The target is a TfoX N-terminal domain-containing protein from Alphaproteobacteria. Its binding site spans several strands, the loops beside them and a few helical residues, mixing aromatic and methionine side chains with charged ones.

Target sequence: MTASRDFTAFVQELFAPLGGVAVRPMFGGAGVYSRGVMFALIDDDTLYLKADAESKKAFEARGCEPFVYDGKGKPVQMSYWKMPPELVDDADEAVKWAQTALSIARAEKAATPPPSRRVTLGAARRHR

The binder is a 63-residue miniprotein with three helices.

Starting sequence: SNEVKRQPLKFVEDMDKANREQQIRLVEEFVAYLQRAERAGAPPAEVDFGFDLARGYANQLAQ

The two are predicted to dock like this:
């Protein structure tokens, strides 16, 4: 994963209207935060936004692909999708897509107190 | 590349080779690792990414 200084600065400027935007190192790429909530990631100077089962349809309609953590293994179910490239020229629209991503990320954090135990216990027991 | 993806990458690779029972244990172990890494001061974005990844796999196991 990579996130160049210039691309990081561009992303911070693009999403500044959200308020409290920070970009933090993550495995050579970066996590993108607004007020302490991670709503996007950067890999190979490509921006991916948080999505859910409903919002991913808008990405699919634009021909965008989900983030793939490693192309050699089984496809991983991560909730990040490539931001449509045309949005880099339309900051107001890019911010609207980012606001949706941030709303989804906030809802996930609110629904999952220290998420480790609920995620693991609930999943394992329900199938039996 | 020079990107350090080793713990989440190893987890993904192990999940790919594991049966369902092994996958449940792998998710639990990875979550425990992330909790320890957080307490030890690991980069916050790497911890957050790891929890998102663990949640994705746990949701698959619930299906």
């Amino acid at each position: 994963m990579t996130a160049s200084r210039d691309f990081t600065a561009f992303v911070q400027e693009l999403f500044a209207p959200l308020g409290g935007v920070a970009v933090r190192p993550m495995f050579g790429g970066a996590g993108v935060y607004s007020r302490g909530v991670m709503f996007a990631l950067i890999d190979d100077d490509t921006l991916y936004l948080k999505a859910d089962a409903e919002s991913k349809k808008a990405f699919e309609a634009r021909g965008c692909e989900p983030f793939v953590y490693d192309g050699k293994g089984k496809p991983v179910q991560m909730s990040y999708w490539k931001m449509p490239p045309e949005l880099v020229d339309d900051a107001d629209e890019a911010v609207k897509w980012a606001q949706t991503a941030l709303s989804i990320a906030r809802a996930e954090k609110a629904a999952t107190p220290p998420p480790s135990r609920r995620v693991t216990l609930g999943a394992a027991r329900r199938h039996r | 590349s020079n990107e350090v993806k080793r713990q989440p990458l190893k987890f993904v690779e192990d999940m790919d080779k594991a049966n369902r029972e092994q996958q449940i244990r792998l998710v639990e172990e990875f979550v425990a690792y992330l909790q320890r890494a957080e307490r030890a001061g690991a980069p916050p974005a790497e911890v957050d990414f790891g929890f998102d990844l663990a949640r994705g796999y746990a949701n698959q196991l619930a299906q």

All structures and changes in binding described here come from computation, and none has been measured. Each variant is made from the best design so far, called the reference, and compared with it. Mutations always refer to the binder.

## Variant 1: D16Q and E46D

Binder D16, in helix 1, rests against target K74. Binder E46, in helix 3, lies against target M26 and F27 and hydrogen-bonds to the F27 backbone. Together, D16Q and E46D are predicted to destabilize the complex, so the starting design remains the reference. The model cannot place this variant reliably, which leaves its contacts unknown, and neither mutation can be blamed alone.

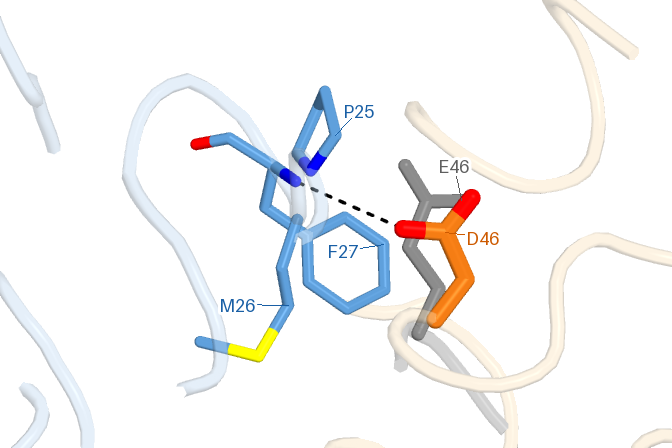
E46D beside target P25, M26 and F27, with the old side chain in gray, the new one in orange and target residues in blue. Only one of the repeated predictions is pictured each time, with dashes for its possible hydrogen bonds; the discussion ignores those that don't recur across predictions.

## Variant 2: E3R

E3R reverses a charge in helix 1, where the glutamate has no lasting contact with the target. Predicted binding is about the same, and the mutation is not kept. The arginine finds no partner either, which probably explains the indifference to charge.

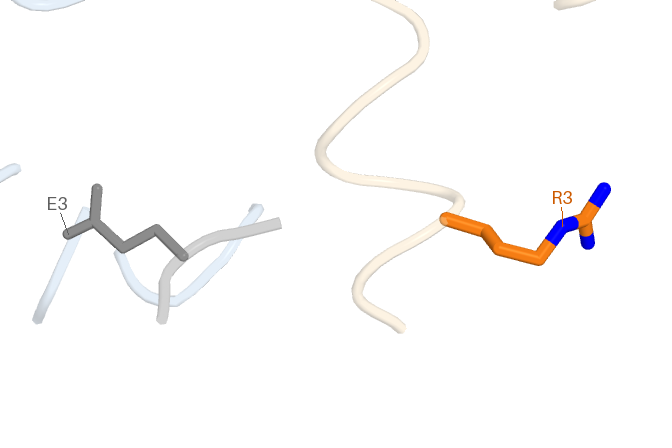
E3R, with the old binder overlaid on the new pose and no target residue near enough to draw.

## Variant 3: K5F and E28T

K5F replaces a helix 1 lysine linked to target Y69 by a backbone hydrogen bond, while E28T changes a helix 2 residue with no persistent target contact. The modelled interaction is essentially unchanged, and the reference stands. The binder shifts, its F5 meeting target F27 as its L9 leaves target D70. The new aromatic contact may simply offset what is lost.

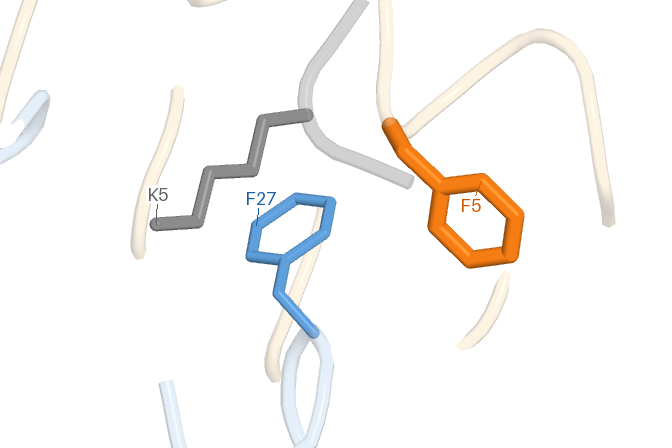
K5F near target F27, with the old binder overlaid on the new pose.

## Variant 4: E13V and V31T

E13V removes a helix 1 negative charge close to the similarly charged target D70. V31T alters a helix 2 residue that does not engage the target. The variant is predicted to bind about as well as the reference and is set aside. Neither new residue holds a contact, and any repulsion relieved near target D70 seems to matter little.

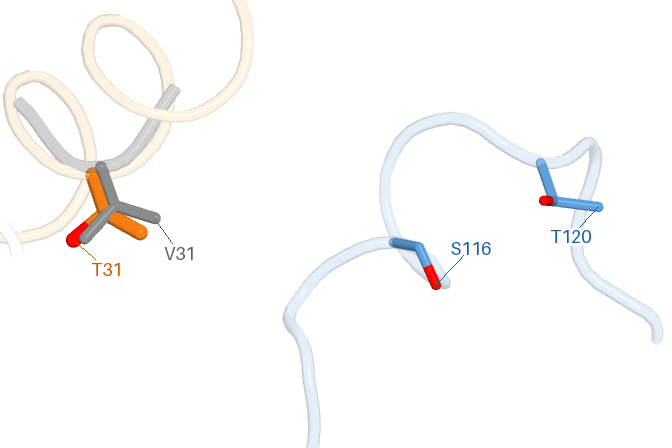
V31T with target S116 and T120.

## Variant 5: F49Y and D52I

Both mutations fall in helix 3. Binder F49 sits among target M26, F27, L41, F67, Y69 and M78. Binder D52 forms a salt bridge with target K50 and a hydrogen bond with target Y80. The double mutant is a poorer predicted binder and is dropped. No dependable bound structure emerges. Adding a hydroxyl to a hydrophobic pocket could be costly, as could losing the salt bridge, but this variant cannot separate the two.

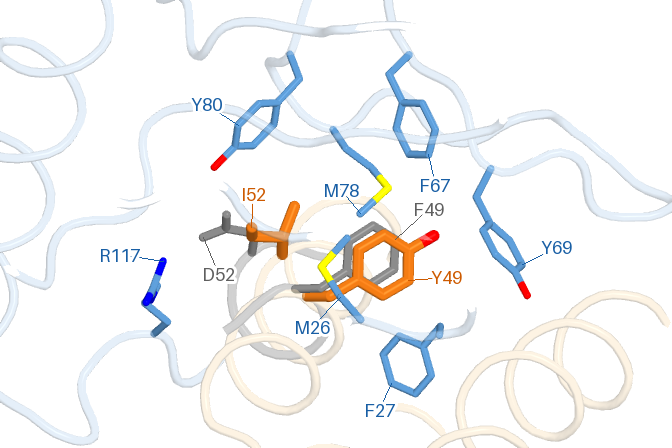
F49Y and D52I among target M26, F27, F67, Y69, M78 and Y80.

## Variant 6: L9D

L9D puts a short, acidic side chain in helix 1, where leucine leans on target Y69 and D70. The modelled interaction gets much stronger, and this variant becomes the reference.

Binder D9 makes both backbone and side-chain hydrogen bonds with target Y69 and touches target K72. The binder also resettles: its E13 reaches target K72 and its P44 meets target R24 and Y33, while its Q60 leaves target Q77. This loop, rich in polar groups, probably suits a side chain capable of hydrogen bonding better than a purely hydrophobic one, though the new pose may contribute too.

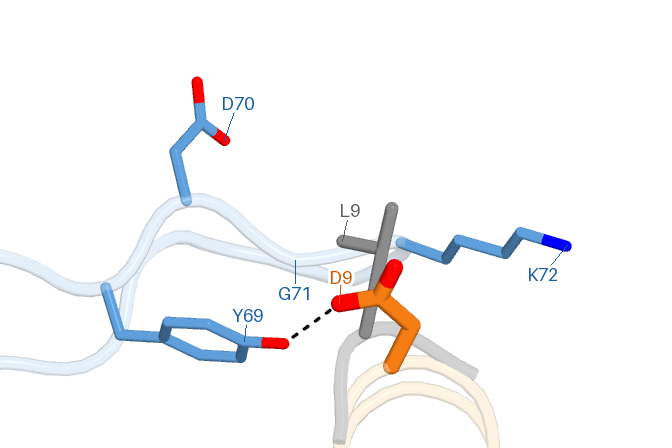
L9D beside target Y69, D70, G71 and K72.

## Variant 7: D52L

D52L exchanges aspartate for a nonpolar residue of similar shape. The aspartate pairs with target K50 and Y80, but also lies near the negative charge of target E108. The variant is predicted to bind worse and is discarded. Leucine contacts target M78 and Y80, and the binder moves, gaining contacts with the target's C-terminal tail while losing others at target R24, K72 and V76. The salt bridge and hydrogen bond appear to be worth more than the hydrophobic contact replacing them.

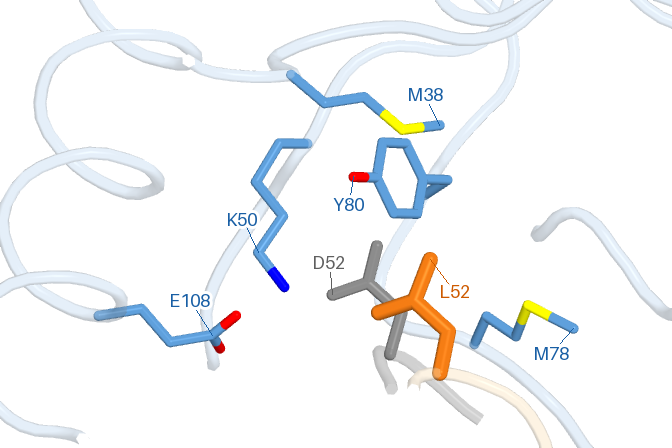
D52L with target M38, K50, M78, Y80 and E108.

## Variant 8: E46L

E46L replaces the glutamate that lies along target M26 and F27 and accepts a hydrogen bond from the F27 backbone. It is predicted to destabilize the complex greatly, so glutamate stays. Leucine still touches both target residues, but the hydrogen bond is gone and the pose changes. A likely lesson is that even a hydrophobic loop exposes backbone groups that need a polar partner.

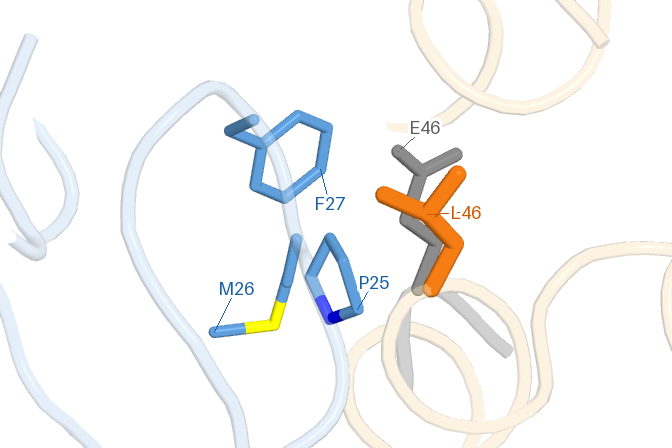
E46L against target P25, M26 and F27.

## Variant 9: G56V

G56V adds a side chain in helix 3, where glycine makes no regular contact with the target. The variant is a better predicted binder and becomes the reference, carrying L9D with it. Valine settles against target M78, and in the adjusted pose binder R6 reaches target F27. The valine plausibly fills unused space beside the methionine, and replacing a flexible glycine may also steady the helix.

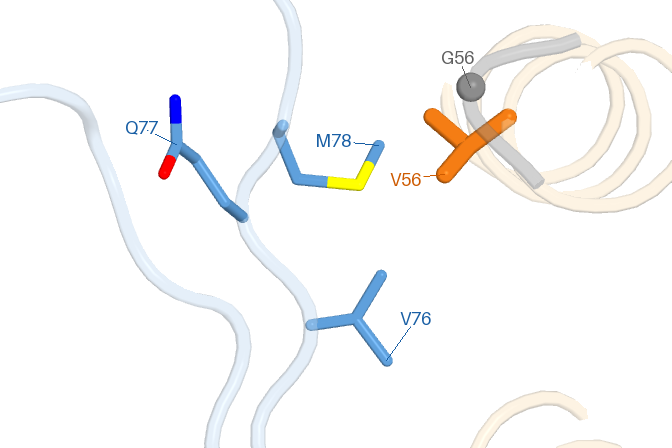
G56V near target V76, Q77 and M78.

## Variant 10: P8M and A45V

Binder P8, in helix 1, touches target F27 and Y69. Binder A45, in helix 3, sits against target R24, M26 and Y33, with a backbone hydrogen bond to the last. P8M and A45V together are predicted to stabilize the complex, and both enter the reference.

Each new side chain keeps the same neighbours, although that hydrogen bond disappears. As the binder shifts, its K5 takes over from its R6 at target F27, its D9 loses the backbone bond to target Y69, and its P44 leaves target R24. Larger hydrophobic groups may cover these surfaces more fully, but the gain cannot be assigned to either mutation.

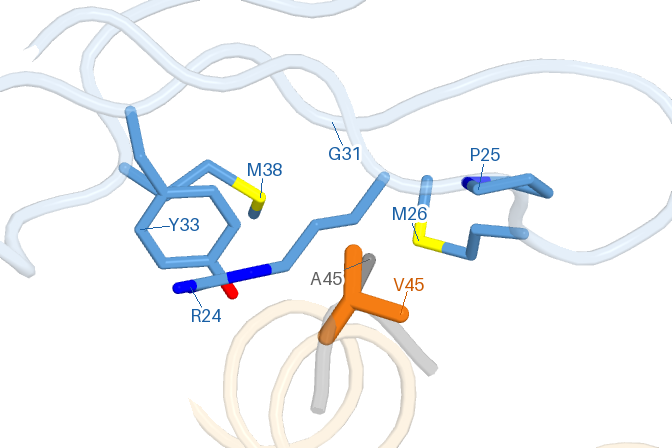
A45V among target R24, P25, M26, G31, Y33 and M38.

## Variant 11: I24Y

I24Y places an aromatic ring in helix 2, where isoleucine has no stable target partner. By the model, the variant is about as likely to bind as the reference, which is retained. Tyrosine also fails to engage the target, so the added bulk apparently goes unused.

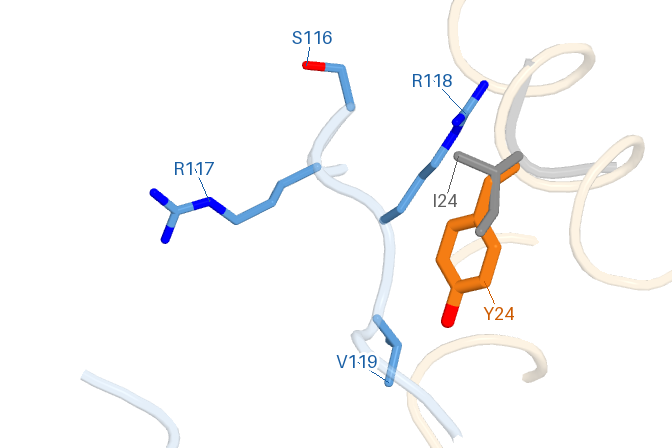
I24Y with target S116, R117, R118 and V119.

## Variant 12: D9Y and A58I

D9Y replaces the aspartate that hydrogen-bonds to target Y69 and touches target K72. A58I enlarges a helix 3 residue outside the interface. Predicted binding holds level, and neither mutation is carried forward. Binder Y9 lies across target Y69, G71 and K72, and binder D16 gains a salt bridge to target K74, while binder F49 loses target F27. Broader packing may compensate for the lost hydrogen bond, suggesting that position 9 does not strictly need a negative charge.

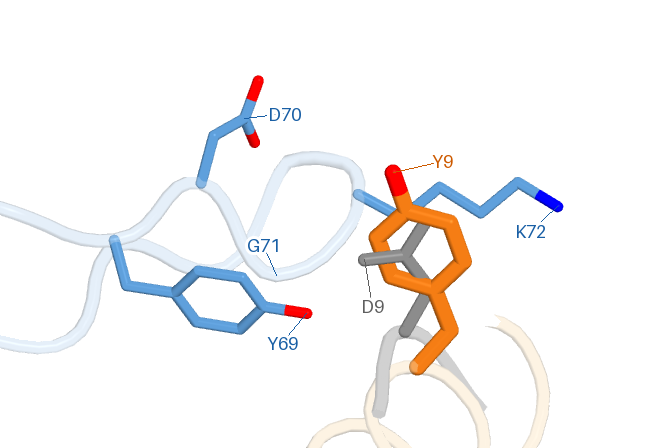
D9Y beside target Y69, D70, G71 and K72.

## Variant 13: V45Y

V45Y introduces a much larger residue where valine meets target R24, M26 and Y33. The modelled interaction gets weaker, and valine is kept. Tyrosine retains those neighbours and adds target P25, so the contacts alone do not explain the loss. The ring may be too bulky to sit comfortably against these strands.

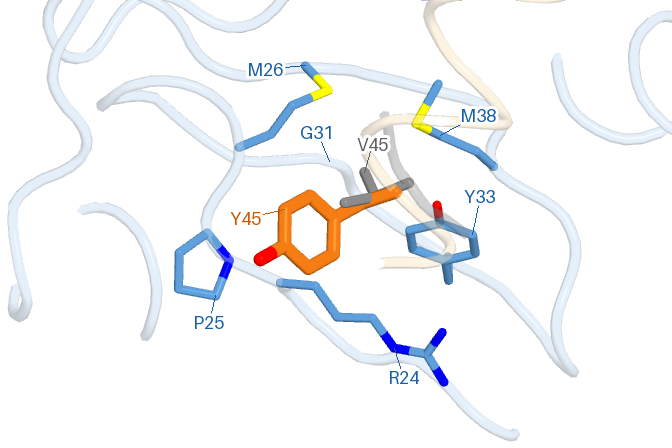
V45Y among target R24, P25, M26, G31, Y33 and M38.

## Variant 14: K5R and R55N

K5R changes the lysine resting on target F27. R55N removes a helix 3 arginine that forms a salt bridge with target E108 and touches target P114. The pair is predicted to leave the stability of the complex about the same, and is not adopted. Binder R5 adds packing and a hydrogen bond with target Y69, while binder N55 hydrogen-bonds to target E108. A gain and a loss may cancel, or both effects may be small.

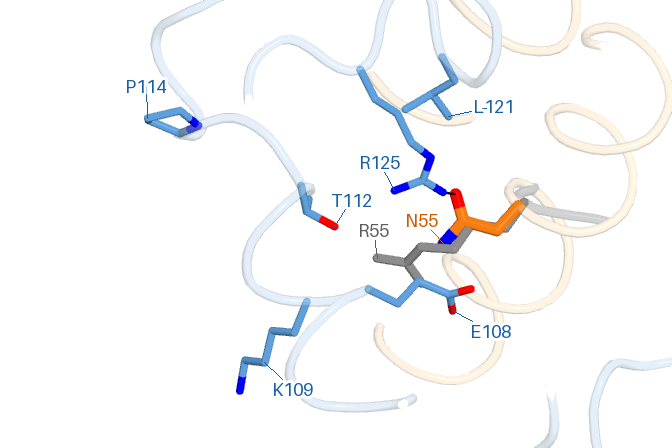
R55N near target E108, K109, T112 and P114.

## Variant 15: F49W

F49W enlarges the ring held by target M26, F27, L41, F67, Y69 and M78. The result is a comparable predicted binder, so phenylalanine stays. Tryptophan keeps all these contacts and reaches target Y80, while binder M8 loses touch with target F27. The pocket seems to accept a larger aromatic group without rewarding it.

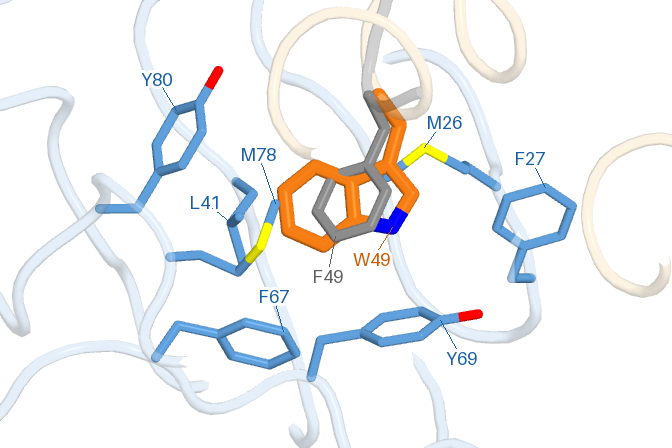
F49W surrounded by target M26, F27, L41, F67, Y69, M78 and Y80.

## Variant 16: E28K

In the current reference, binder E28 touches target S116 and hydrogen-bonds to target T120. Reversing its charge with E28K makes no appreciable difference to predicted binding, and the reference is unchanged. Lysine maintains neither contact, which suggests that this edge of the interface contributes little.

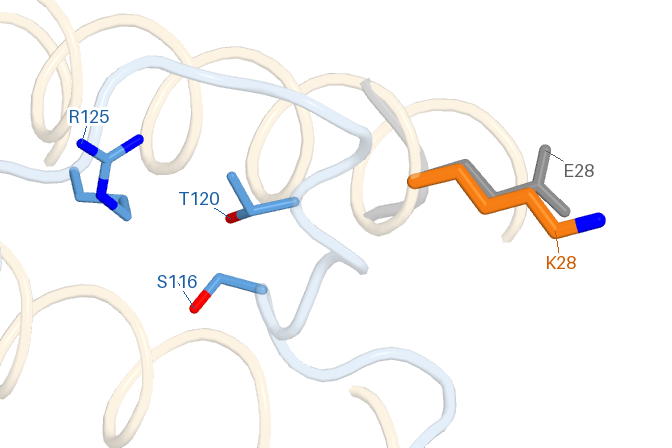
E28K with target S116, T120 and R125.

## Variant 17: V12G and E28S

V12G removes a helix 1 side chain that lies against target Y69, G73 and V76. E28S shortens the glutamate that reaches target S116 and T120. The modelled interaction is about as strong as before, and neither mutation is kept. Glycine only grazes target G73, and serine has no lasting partner. However, binder L53 now meets target Y69 and binder V56 meets target V76, so helix 3 may make up for the missing valine.

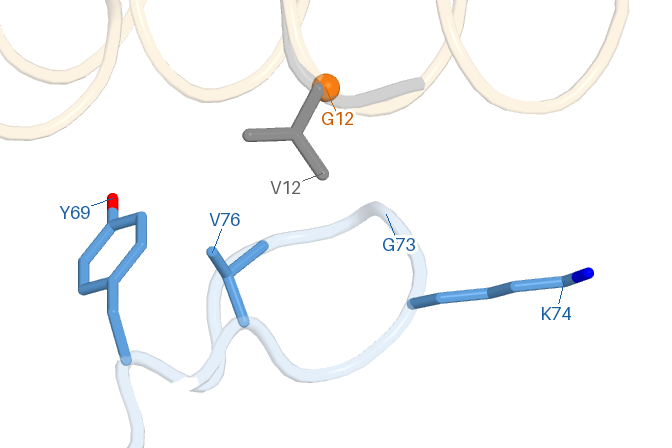
V12G beside target Y69, G73, K74 and V76.

## Variant 18: F49S

F49S puts a small polar residue in place of the ring that contacts target M26, F27, L41, F67, Y69 and M78. By the model, this variant is far less likely to bind, and it is rejected. Serine reaches only target M26, probably leaving most of the hydrophobic pocket empty.

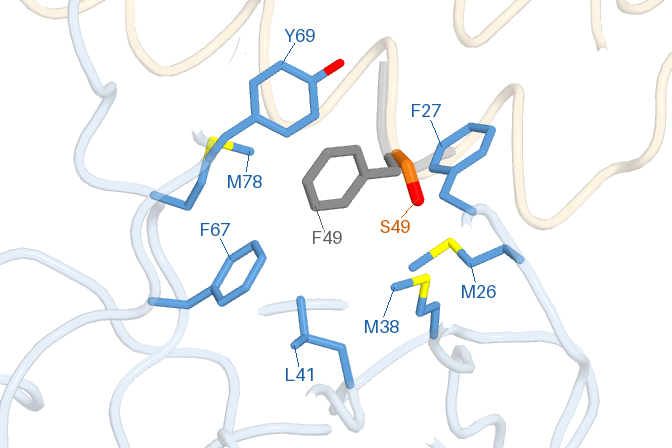
F49S among target M26, F27, M38, L41, F67, Y69 and M78.

## What the predictions favor

The best design is variant 10, which combines P8M, L9D, A45V and G56V. It is predicted to bind far better than the starting design, and its interface is modelled with confidence.

Final sequence: SNEVKRQMDKFVEDMDKANREQQIRLVEEFVAYLQRAERAGAPPVEVDFGFDLARVYANQLAQ

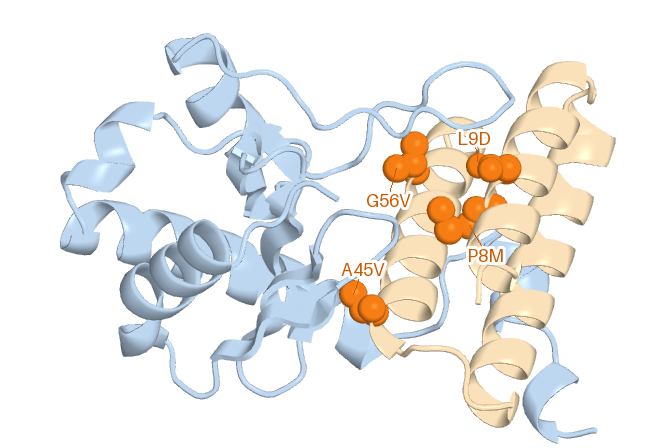
The whole final complex, with the target in pale blue, the binder in pale orange and side chains that differ from the start as orange spheres.

The predictions favor an interface built around binder helix 3. Position 49 calls for a large aromatic side chain, phenylalanine or tryptophan, in the pocket lined by target M26, F27, L41, F67, Y69 and M78. On either side, acidic residues are preferred to leucine: glutamate at 46 beside target F27, and aspartate at 52 facing target K50 and Y80. Valine at 56 adds useful packing against target M78.

In helix 1, position 9 favors a residue with a polar group that can engage target Y69 and K72. Aspartate serves, and tyrosine appears comparable, though it is tested only alongside another mutation. Methionine at 8 and valine at 45 are favored as a pair. Binder positions 3, 5, 12, 13, 24, 28, 31, 55 and 58 tolerate the changes tried, many of them made in pairs, without predicted benefit.

The choices to avoid are a small polar residue at 49, leucine at 9, 46 or 52, and a ring as bulky as tyrosine at 45. Overall, the predictions favor filling the target's hydrophobic pocket while giving the polar groups around it suitable partners.